Antibody variants against S-adenosylmethionine decarboxylase proenzyme

The binder covers one side of a target helix, a neighbouring strand and the loop between them, a surface that mixes charged side chains with nonpolar ones. The target is the S-adenosylmethionine decarboxylase proenzyme of a Calditrichota bacterium, possibly just one domain of it, and the binder is an antibody Fv. All structures and binding outcomes here are computed, and none is measured.

Target: MNSPLGRHMLLELYQCPDNILDSIPAIEKNLLDIVDKINATFVSKSFHHFSPHGVSGVVVIAESHITIHSWPEHNYAAIDVFTCDESIDYKLVEDLMVEKFKSKKHQAQTIKRGEV

Starting design: VH: DVQLQESGPSLVKPSQTLSLTCSVTGDSKKSAFLSWIRKFPGNRLEYMGFVLSHFMEAYNPSLKSRISITRDTSKNQYYLDLNSVTTEDTATYYCANGLGQYWGQGTLVTVSA VL: DIVLTQSPATLSVTPGNSVSLSCRASQSVYMLLHWYQQKSHESPRLLIKYYTKLLSGIPSRFSGSGSGTDFTLSINSVETEDFGMYFCQQGDQPHRTFGGGTKLEIK

Backbone model:
Amino acid sequence: MNSPLGRHMLLELYQCPDNILDSIPAIEKNLLDIVDKINATFVSKSFHHFSPHGVSGVVVIAESHITIHSWPEHNYAAIDVFTCDESIDYKLVEDLMVEKFKSKKHQAQTIKRGEV
Amino acid sequence: DVQLQESGPSLVKPSQTLSLTCSVTGDSKKSAFLSWIRKFPGNRLEYMGFVLSHFMEAYNPSLKSRISITRDTSKNQYYLDLNSVTTEDTATYYCANGLGQYWGQGTLVTVSA
Amino acid sequence: DIVLTQSPATLSVTPGNSVSLSCRASQSVYMLLHWYQQKSHESPRLLIKYYTKLLSGIPSRFSGSGSGTDFTLSINSVETEDFGMYFCQQGDQPHRTFGGGTKLEIK
């Protein structure tokens, strides 16, 4: 069995409240709560709010990262979760993202990275 | 669980380089984010910097010209080098994991002629 | 640097009474504020992460509260084992900083 260097979940969140998606504090709280609940360790963050709407951000965790780009005007967020830690429960991450961002429709796809 | 242990000299002369090792035993994935912190006489803590296993480093700006934090993942060891020390660098030096869930026992380093 | 100002510097308390320790940040650190205890001759110990989340094994008499720039560590019914130094630390910026500490001592 070839063990990839990491796994990358691509998560589409639809029908999210725009006030959550347009707020750096709300997004930060949601992502940090998820990081804690999956037993990952926060390292650093960077977020940028775009005029007139939208947020792009990254949260770095010990061997991984989470990124988000939101389109509040479409009630939509694109989320990336890339980890090298096989102990991370990607289904739990998916479920928590849906819950925290109050998404009513989502799609998830996980791909292998670094098959070397 | 993980255990951290600092080792290195207890006495260093001014202008020399202070070199310390943090040895990690147990679950090495919990030490992927490793910090160095020091405690001065008078109970003041100073965050010196951190390293992720292979990728990211951040240093205290006041130490940036003198500090290097490195790692040897094959030995589960992390290293602190502090160049050009003065008596003001006398402190107890700790390594800590992540948010500080695990700390080493600390090692007192005295900088004296 | 984000400056964390802890007050009071020293707090004298009779065991059984409750106390609150303050940490004020020079700018918002959101929820990225952590509390540590250091007893004499011991290494620091993480008590509370993300300003309210008590670590496993820490007595429930400890709690954290606050918001953005103003944070409080509360100890209900202080026990003799609680005396020592308490530090807050922010993780909002890559360069982490500590507060100056509060010494909790027997009255």

HC and LC mark the binder's heavy and light chains, numbered sequentially along each rather than by an antibody scheme. Each variant is made from and compared with the working design, the best one so far, which begins as the starting design.

In HC F50L + LC D92S, the swaps replace CDR-H2 Phe50, which rests on target Val43, and CDR-L3 Asp92, which pairs with target Lys45 near the like charge of Glu28. The variant is predicted to bind far worse. It has no reliable placement on the target, perhaps because a nonpolar contact and a salt bridge are weakened together.

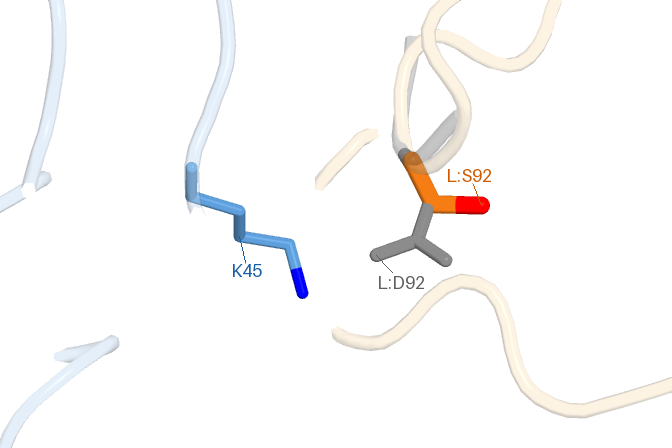
LC D92S near target Lys45, laid onto the earlier pose, with the old side chain gray, the new one orange and target residues blue. Each close-up shows one of several predicted models, with close polar atoms joined by dashes; the discussion ignores those that don't recur across predictions.

HC F33R + LC R96G changes CDR-H1 Phe33, lying against target Thr41 and Val43, and CDR-L3 Arg96, hydrogen-bonded to the Val43 backbone. The predicted effect is strongly negative. No dependable complex emerges. Arginine may suit the nonpolar patch poorly, and glycine has no side chain to reach the strand.

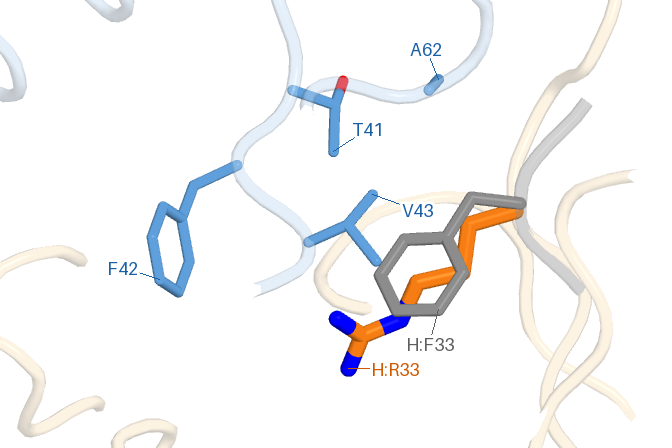
HC F33R, laid onto the earlier pose, with target Thr41, Phe42, Val43 and Ala62.

HC F33Y + LC L32F adds a hydroxyl to the ring over target Thr41 and Val43 and enlarges CDR-L1 Leu32, which sits among target Leu32, Phe42 and Lys45. This is predicted to impair binding severely. The pose is uncertain, and crowding at either site is plausible.

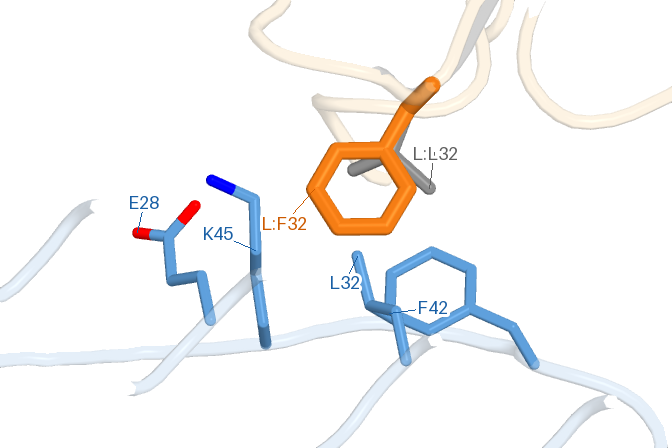
LC L32F, laid onto the earlier pose, with target Glu28, Leu32, Phe42 and Lys45.

HC S31H + LC P94L alters residues in CDR-H1 and CDR-L3 that have no consistent target contact. The pair is predicted to improve binding and enters the working design. HC His31 still makes no regular contact, while LC Leu94 reaches target Ser44. Extra coverage of the strand is the likelier explanation, though neither swap is tested alone.

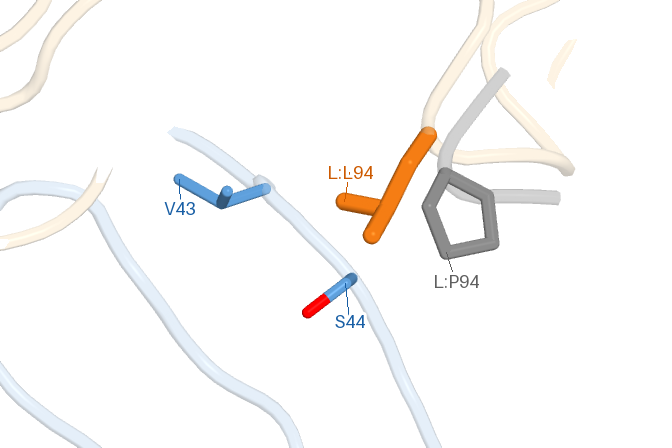
LC P94L with target Val43 and Ser44.

HC F50L + LC L32S shrinks the residue on target Val43 and the one touching target Leu32, Phe42 and Lys45. Predicted binding is much worse. The model cannot place the binder with confidence, probably because both swaps take away nonpolar surface.

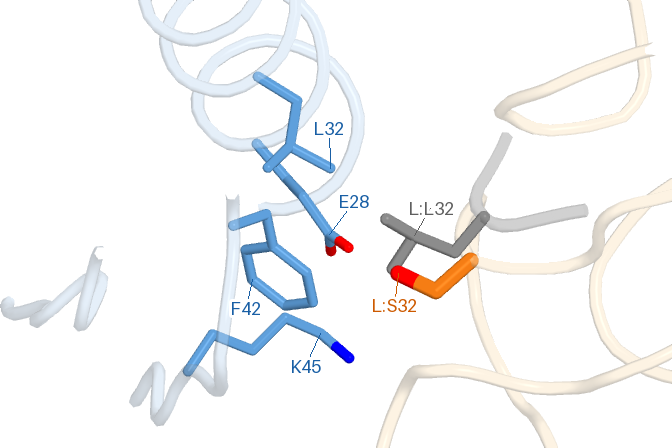
LC L32S with target Glu28, Leu32, Phe42 and Lys45.

HC Q101S + LC K53E replaces CDR-H3 Gln101, which grazes target Thr41, and CDR-L2 Lys53, which forms salt bridges with target Asp33 and Asp36. The predicted effect is negative. HC Ser101 loses touch, and LC Glu53 puts a like charge beside Asp36. LC Lys49 trades its Asp36 salt bridge for a hydrogen bond to target Asn39, LC Met31 leaves target Lys29, and LC Tyr50 gains a hydrogen bond to the target Phe42 backbone. Repulsion from the acidic helix is the likely cost.

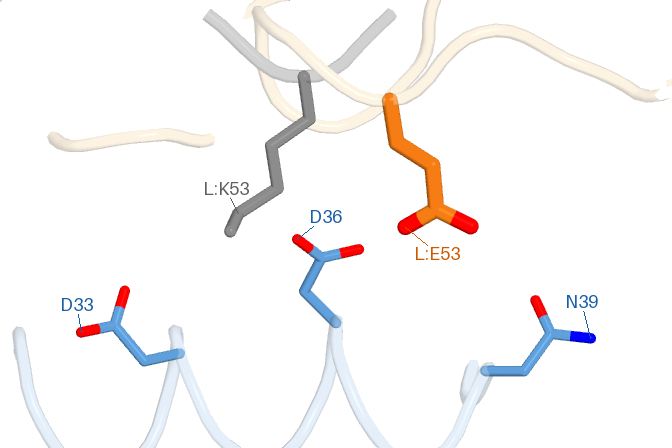
LC K53E with target Asp33, Asp36 and Asn39.

In LC Y50W + LC R96M, the old CDR-L2 Tyr50 lies against target Asp36 and Phe42, and Arg96 bonds to the target Val43 backbone. The combination is predicted to be very damaging. No trustworthy pose results. Tryptophan may not fit between helix and loop, and methionine's side chain cannot donate the hydrogen bond.

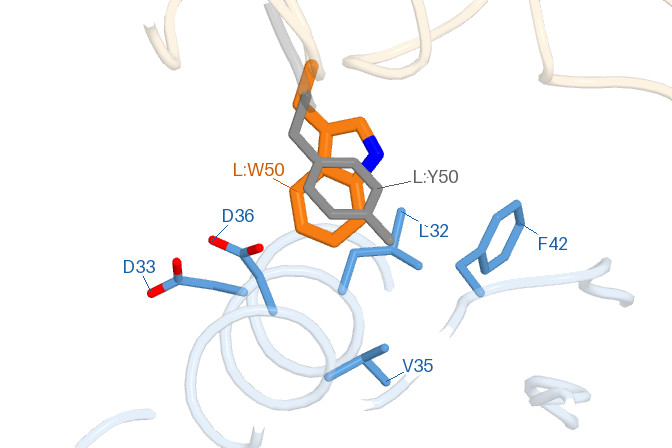
LC Y50W with target Leu32, Asp33, Val35, Asp36 and Phe42.

HC F33W + LC K53Y enlarges the ring on target Thr41 and Val43 and removes the charge facing target Asp33 and Asp36. The variant is predicted to bind far worse. Its placement is unresolved, and excess bulk, lost salt bridges or both could be responsible.

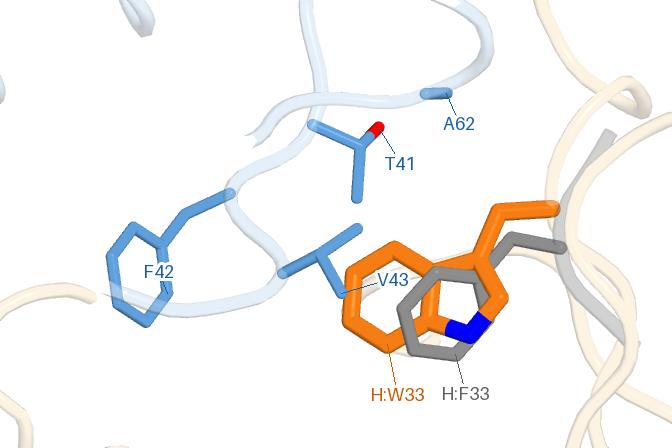
HC F33W with target Thr41, Phe42, Val43 and Ala62.

LC M31Y + LC D92Q replaces CDR-L1 Met31, in contact with target Lys29 and Leu32, and the aspartate paired with target Lys45. The swaps are predicted to be tolerated, without clear gain, and are not kept. The pose shifts. LC Tyr31 meets target Leu32 and Asp36 and bonds to the Leu32 backbone, while LC Gln92 rests against Lys45. New hydrogen bonds run from LC Tyr30, Tyr50 and Lys53 to target Glu28 and the Phe42 and Asp36 backbones, respectively. These may offset the losses, as LC Leu32 leaves target Leu32, LC Tyr50 leaves Asp36, and the LC Lys49 salt bridge breaks.

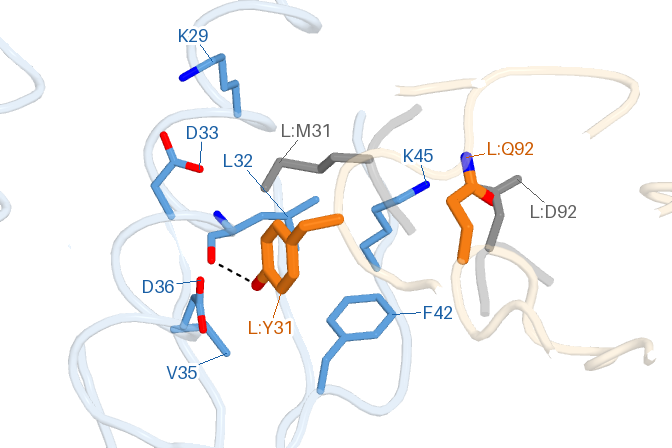
LC M31Y + LC D92Q with target Lys29, Leu32, Asp36, Phe42 and Lys45.

HC F50L + LC Y50V exchanges the rings on target Val43 and on target Asp36 and Phe42 for smaller aliphatic groups. The predicted effect is sharply negative. No credible pose is found. All three variants with HC F50L so far share this fate, which suggests the ring matters, although each carries a second swap.

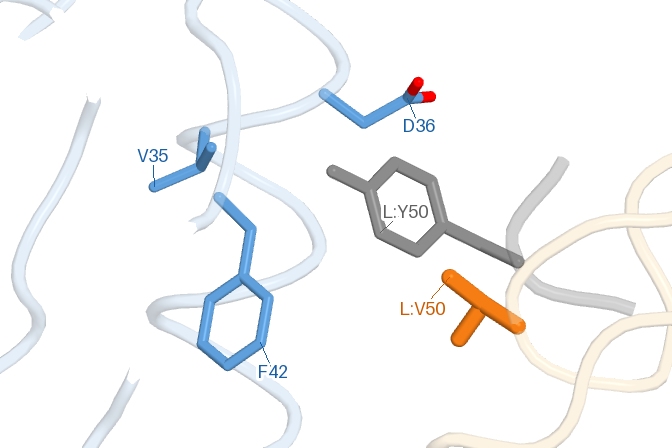
LC Y50V with target Val35, Asp36 and Phe42.

HC K30R + LC Y30S changes CDR-H1 Lys30, which just brushes target Asn39, and CDR-L1 Tyr30, which leans on target Glu28. This variant is predicted to bind better and becomes the working design. HC Arg30 has no consistent contact here, while LC Ser30 hydrogen-bonds to Glu28. A small hydroxyl group may suit the carboxylate better than a bulky ring, though the arginine could also contribute.

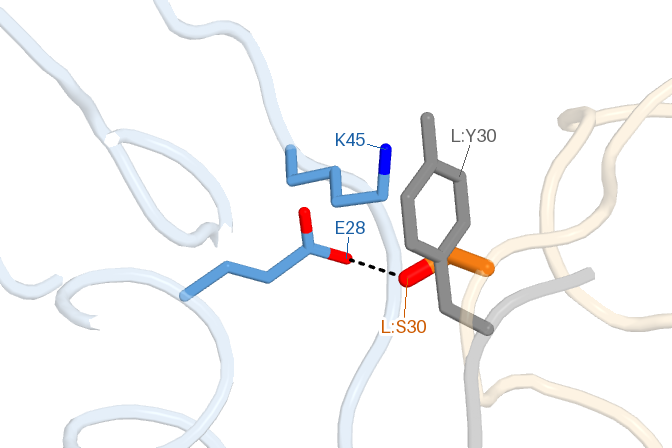
LC Y30S with target Glu28 and Lys45.

LC S30R + LC L32V replaces that serine on target Glu28 and shortens the leucine among target Leu32, Phe42 and Lys45. Together they are predicted to impair binding greatly. LC Arg30 forms a salt bridge with Glu28 but also approaches the positive Lys45, and LC Val32 keeps only Phe42. HC Leu52 loses target Ala62, and LC Asp92 is no longer close to Glu28. The new charge pair apparently cannot make up for repulsion and thinner packing.

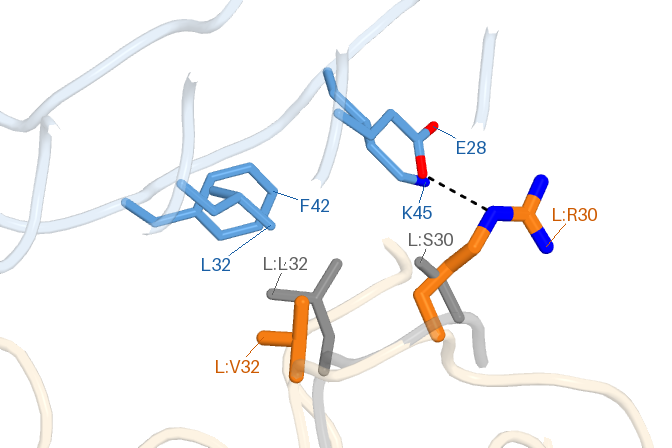
LC S30R + LC L32V with target Glu28, Leu32, Phe42 and Lys45.

LC S30G + LC D92F removes the hydroxyl bonded to target Glu28 and the carboxylate paired with target Lys45. The variant is predicted to be highly damaging. The complex is poorly defined, possibly because neither charged target residue keeps its polar partner.

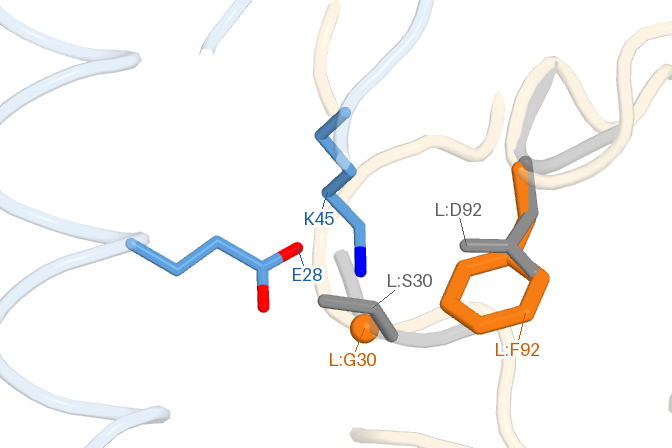
LC S30G + LC D92F with target Glu28 and Lys45.

LC L55V + LC G91A alters CDR-L2 Leu55, which has no regular target contact, and CDR-L3 Gly91, which skims target Phe42 and Val43. The swaps are predicted to be advantageous and join the working design. Neither adds a contact, HC Leu52 loses target Ala62, and LC Lys53 loses its salt bridge to target Asp36. The contacts do not explain the gain, though alanine might steady the loop.

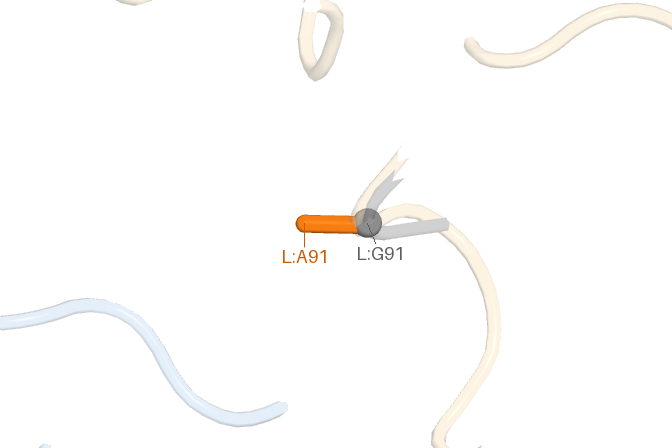
LC G91A, with no target residue close enough to be drawn.

HC F33L + LC D92E replaces the ring that now spans target Thr41, Val43 and Ala62 and lengthens the acid paired with target Lys45. Predicted binding is essentially unchanged, so the working design stays. HC Leu33 touches only Thr41, while LC Glu92 keeps both the salt bridge and the proximity to target Glu28. A smaller nonpolar residue thus seems acceptable at HC 33, at least with this partner swap.

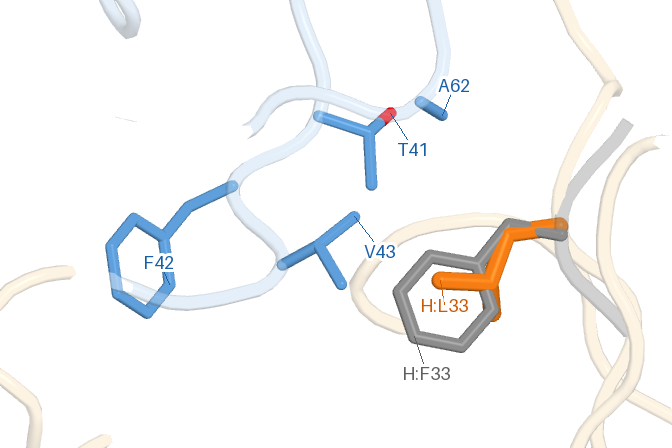
HC F33L with target Thr41, Phe42, Val43 and Ala62.

HC K29S + LC K49V changes CDR-H1 Lys29, in glancing contact with target Asp85 and Ser87, and framework Lys49, which lies against target Asp36 in a salt bridge. The variant is predicted to bind much worse. Neither new residue holds a contact, LC Tyr50 loses target Phe42, and LC Lys53 comes away from Asp36. Losing LC Lys49 probably loosens this whole cluster, though the HC swap may contribute.

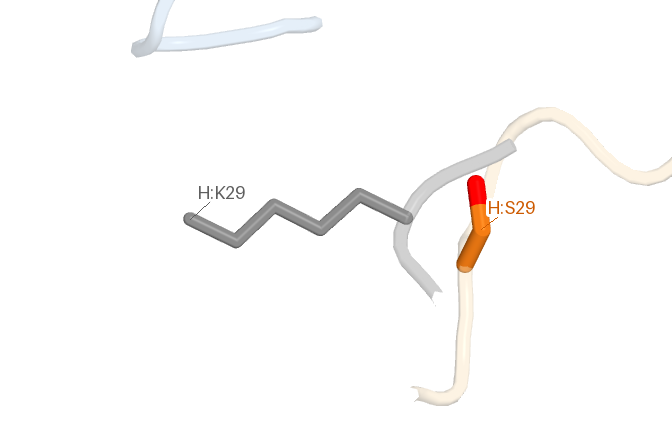
HC K29S, with the old binder laid onto the new pose and no target residue close enough to be drawn.

The best design overall carries HC K30R + HC S31H + LC Y30S + LC L55V + LC G91A + LC P94L. It is predicted to bind far better than the start, with moderate confidence in the modelled interface. In this model HC Arg30 bonds to the target Asn39 backbone, HC Ala32 touches target Glu63, and LC Leu94 shows no steady contact with target Ser44.

Final design: VH: DVQLQESGPSLVKPSQTLSLTCSVTGDSKRHAFLSWIRKFPGNRLEYMGFVLSHFMEAYNPSLKSRISITRDTSKNQYYLDLNSVTTEDTATYYCANGLGQYWGQGTLVTVSA VL: DIVLTQSPATLSVTPGNSVSLSCRASQSVSMLLHWYQQKSHESPRLLIKYYTKLVSGIPSRFSGSGSGTDFTLSINSVETEDFGMYFCQQADQLHRTFGGGTKLEIK

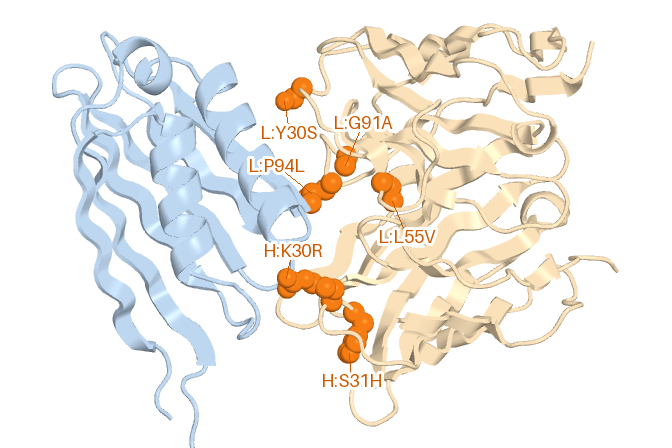
The final complex, with the target pale blue, the binder pale orange and side chains that differ from the start as orange spheres.

The predictions favor a fitted nonpolar centre with polar partners around it, although paired swaps leave each position's role an inference. Target Thr41, Val43 and Ala62 are covered by HC Phe33, with HC Phe50 and Leu52 also on Val43. Target Leu32 and Phe42 suit LC Leu32, flanked by LC Met31 and Tyr50. The acidic target Asp33 and Asp36 call for positive charge from LC Lys49 and Lys53, and the Phe42 and Val43 backbone takes hydrogen bonds from LC Arg96. Target Glu28 suits a small donor such as LC Ser30, and target Lys45 accepts aspartate, glutamate or, in a shifted pose, glutamine at LC 92.

The predictions argue against larger or charged residues at HC 33, resizing LC Leu32, replacing the ring at position 50 of either chain, and removing LC Arg96 or either lysine at the helix. They also disfavor an acid beside target Asp36 or a long cation near target Lys45. The predicted gains come from variants that change lightly engaged positions and leave the central residues in place.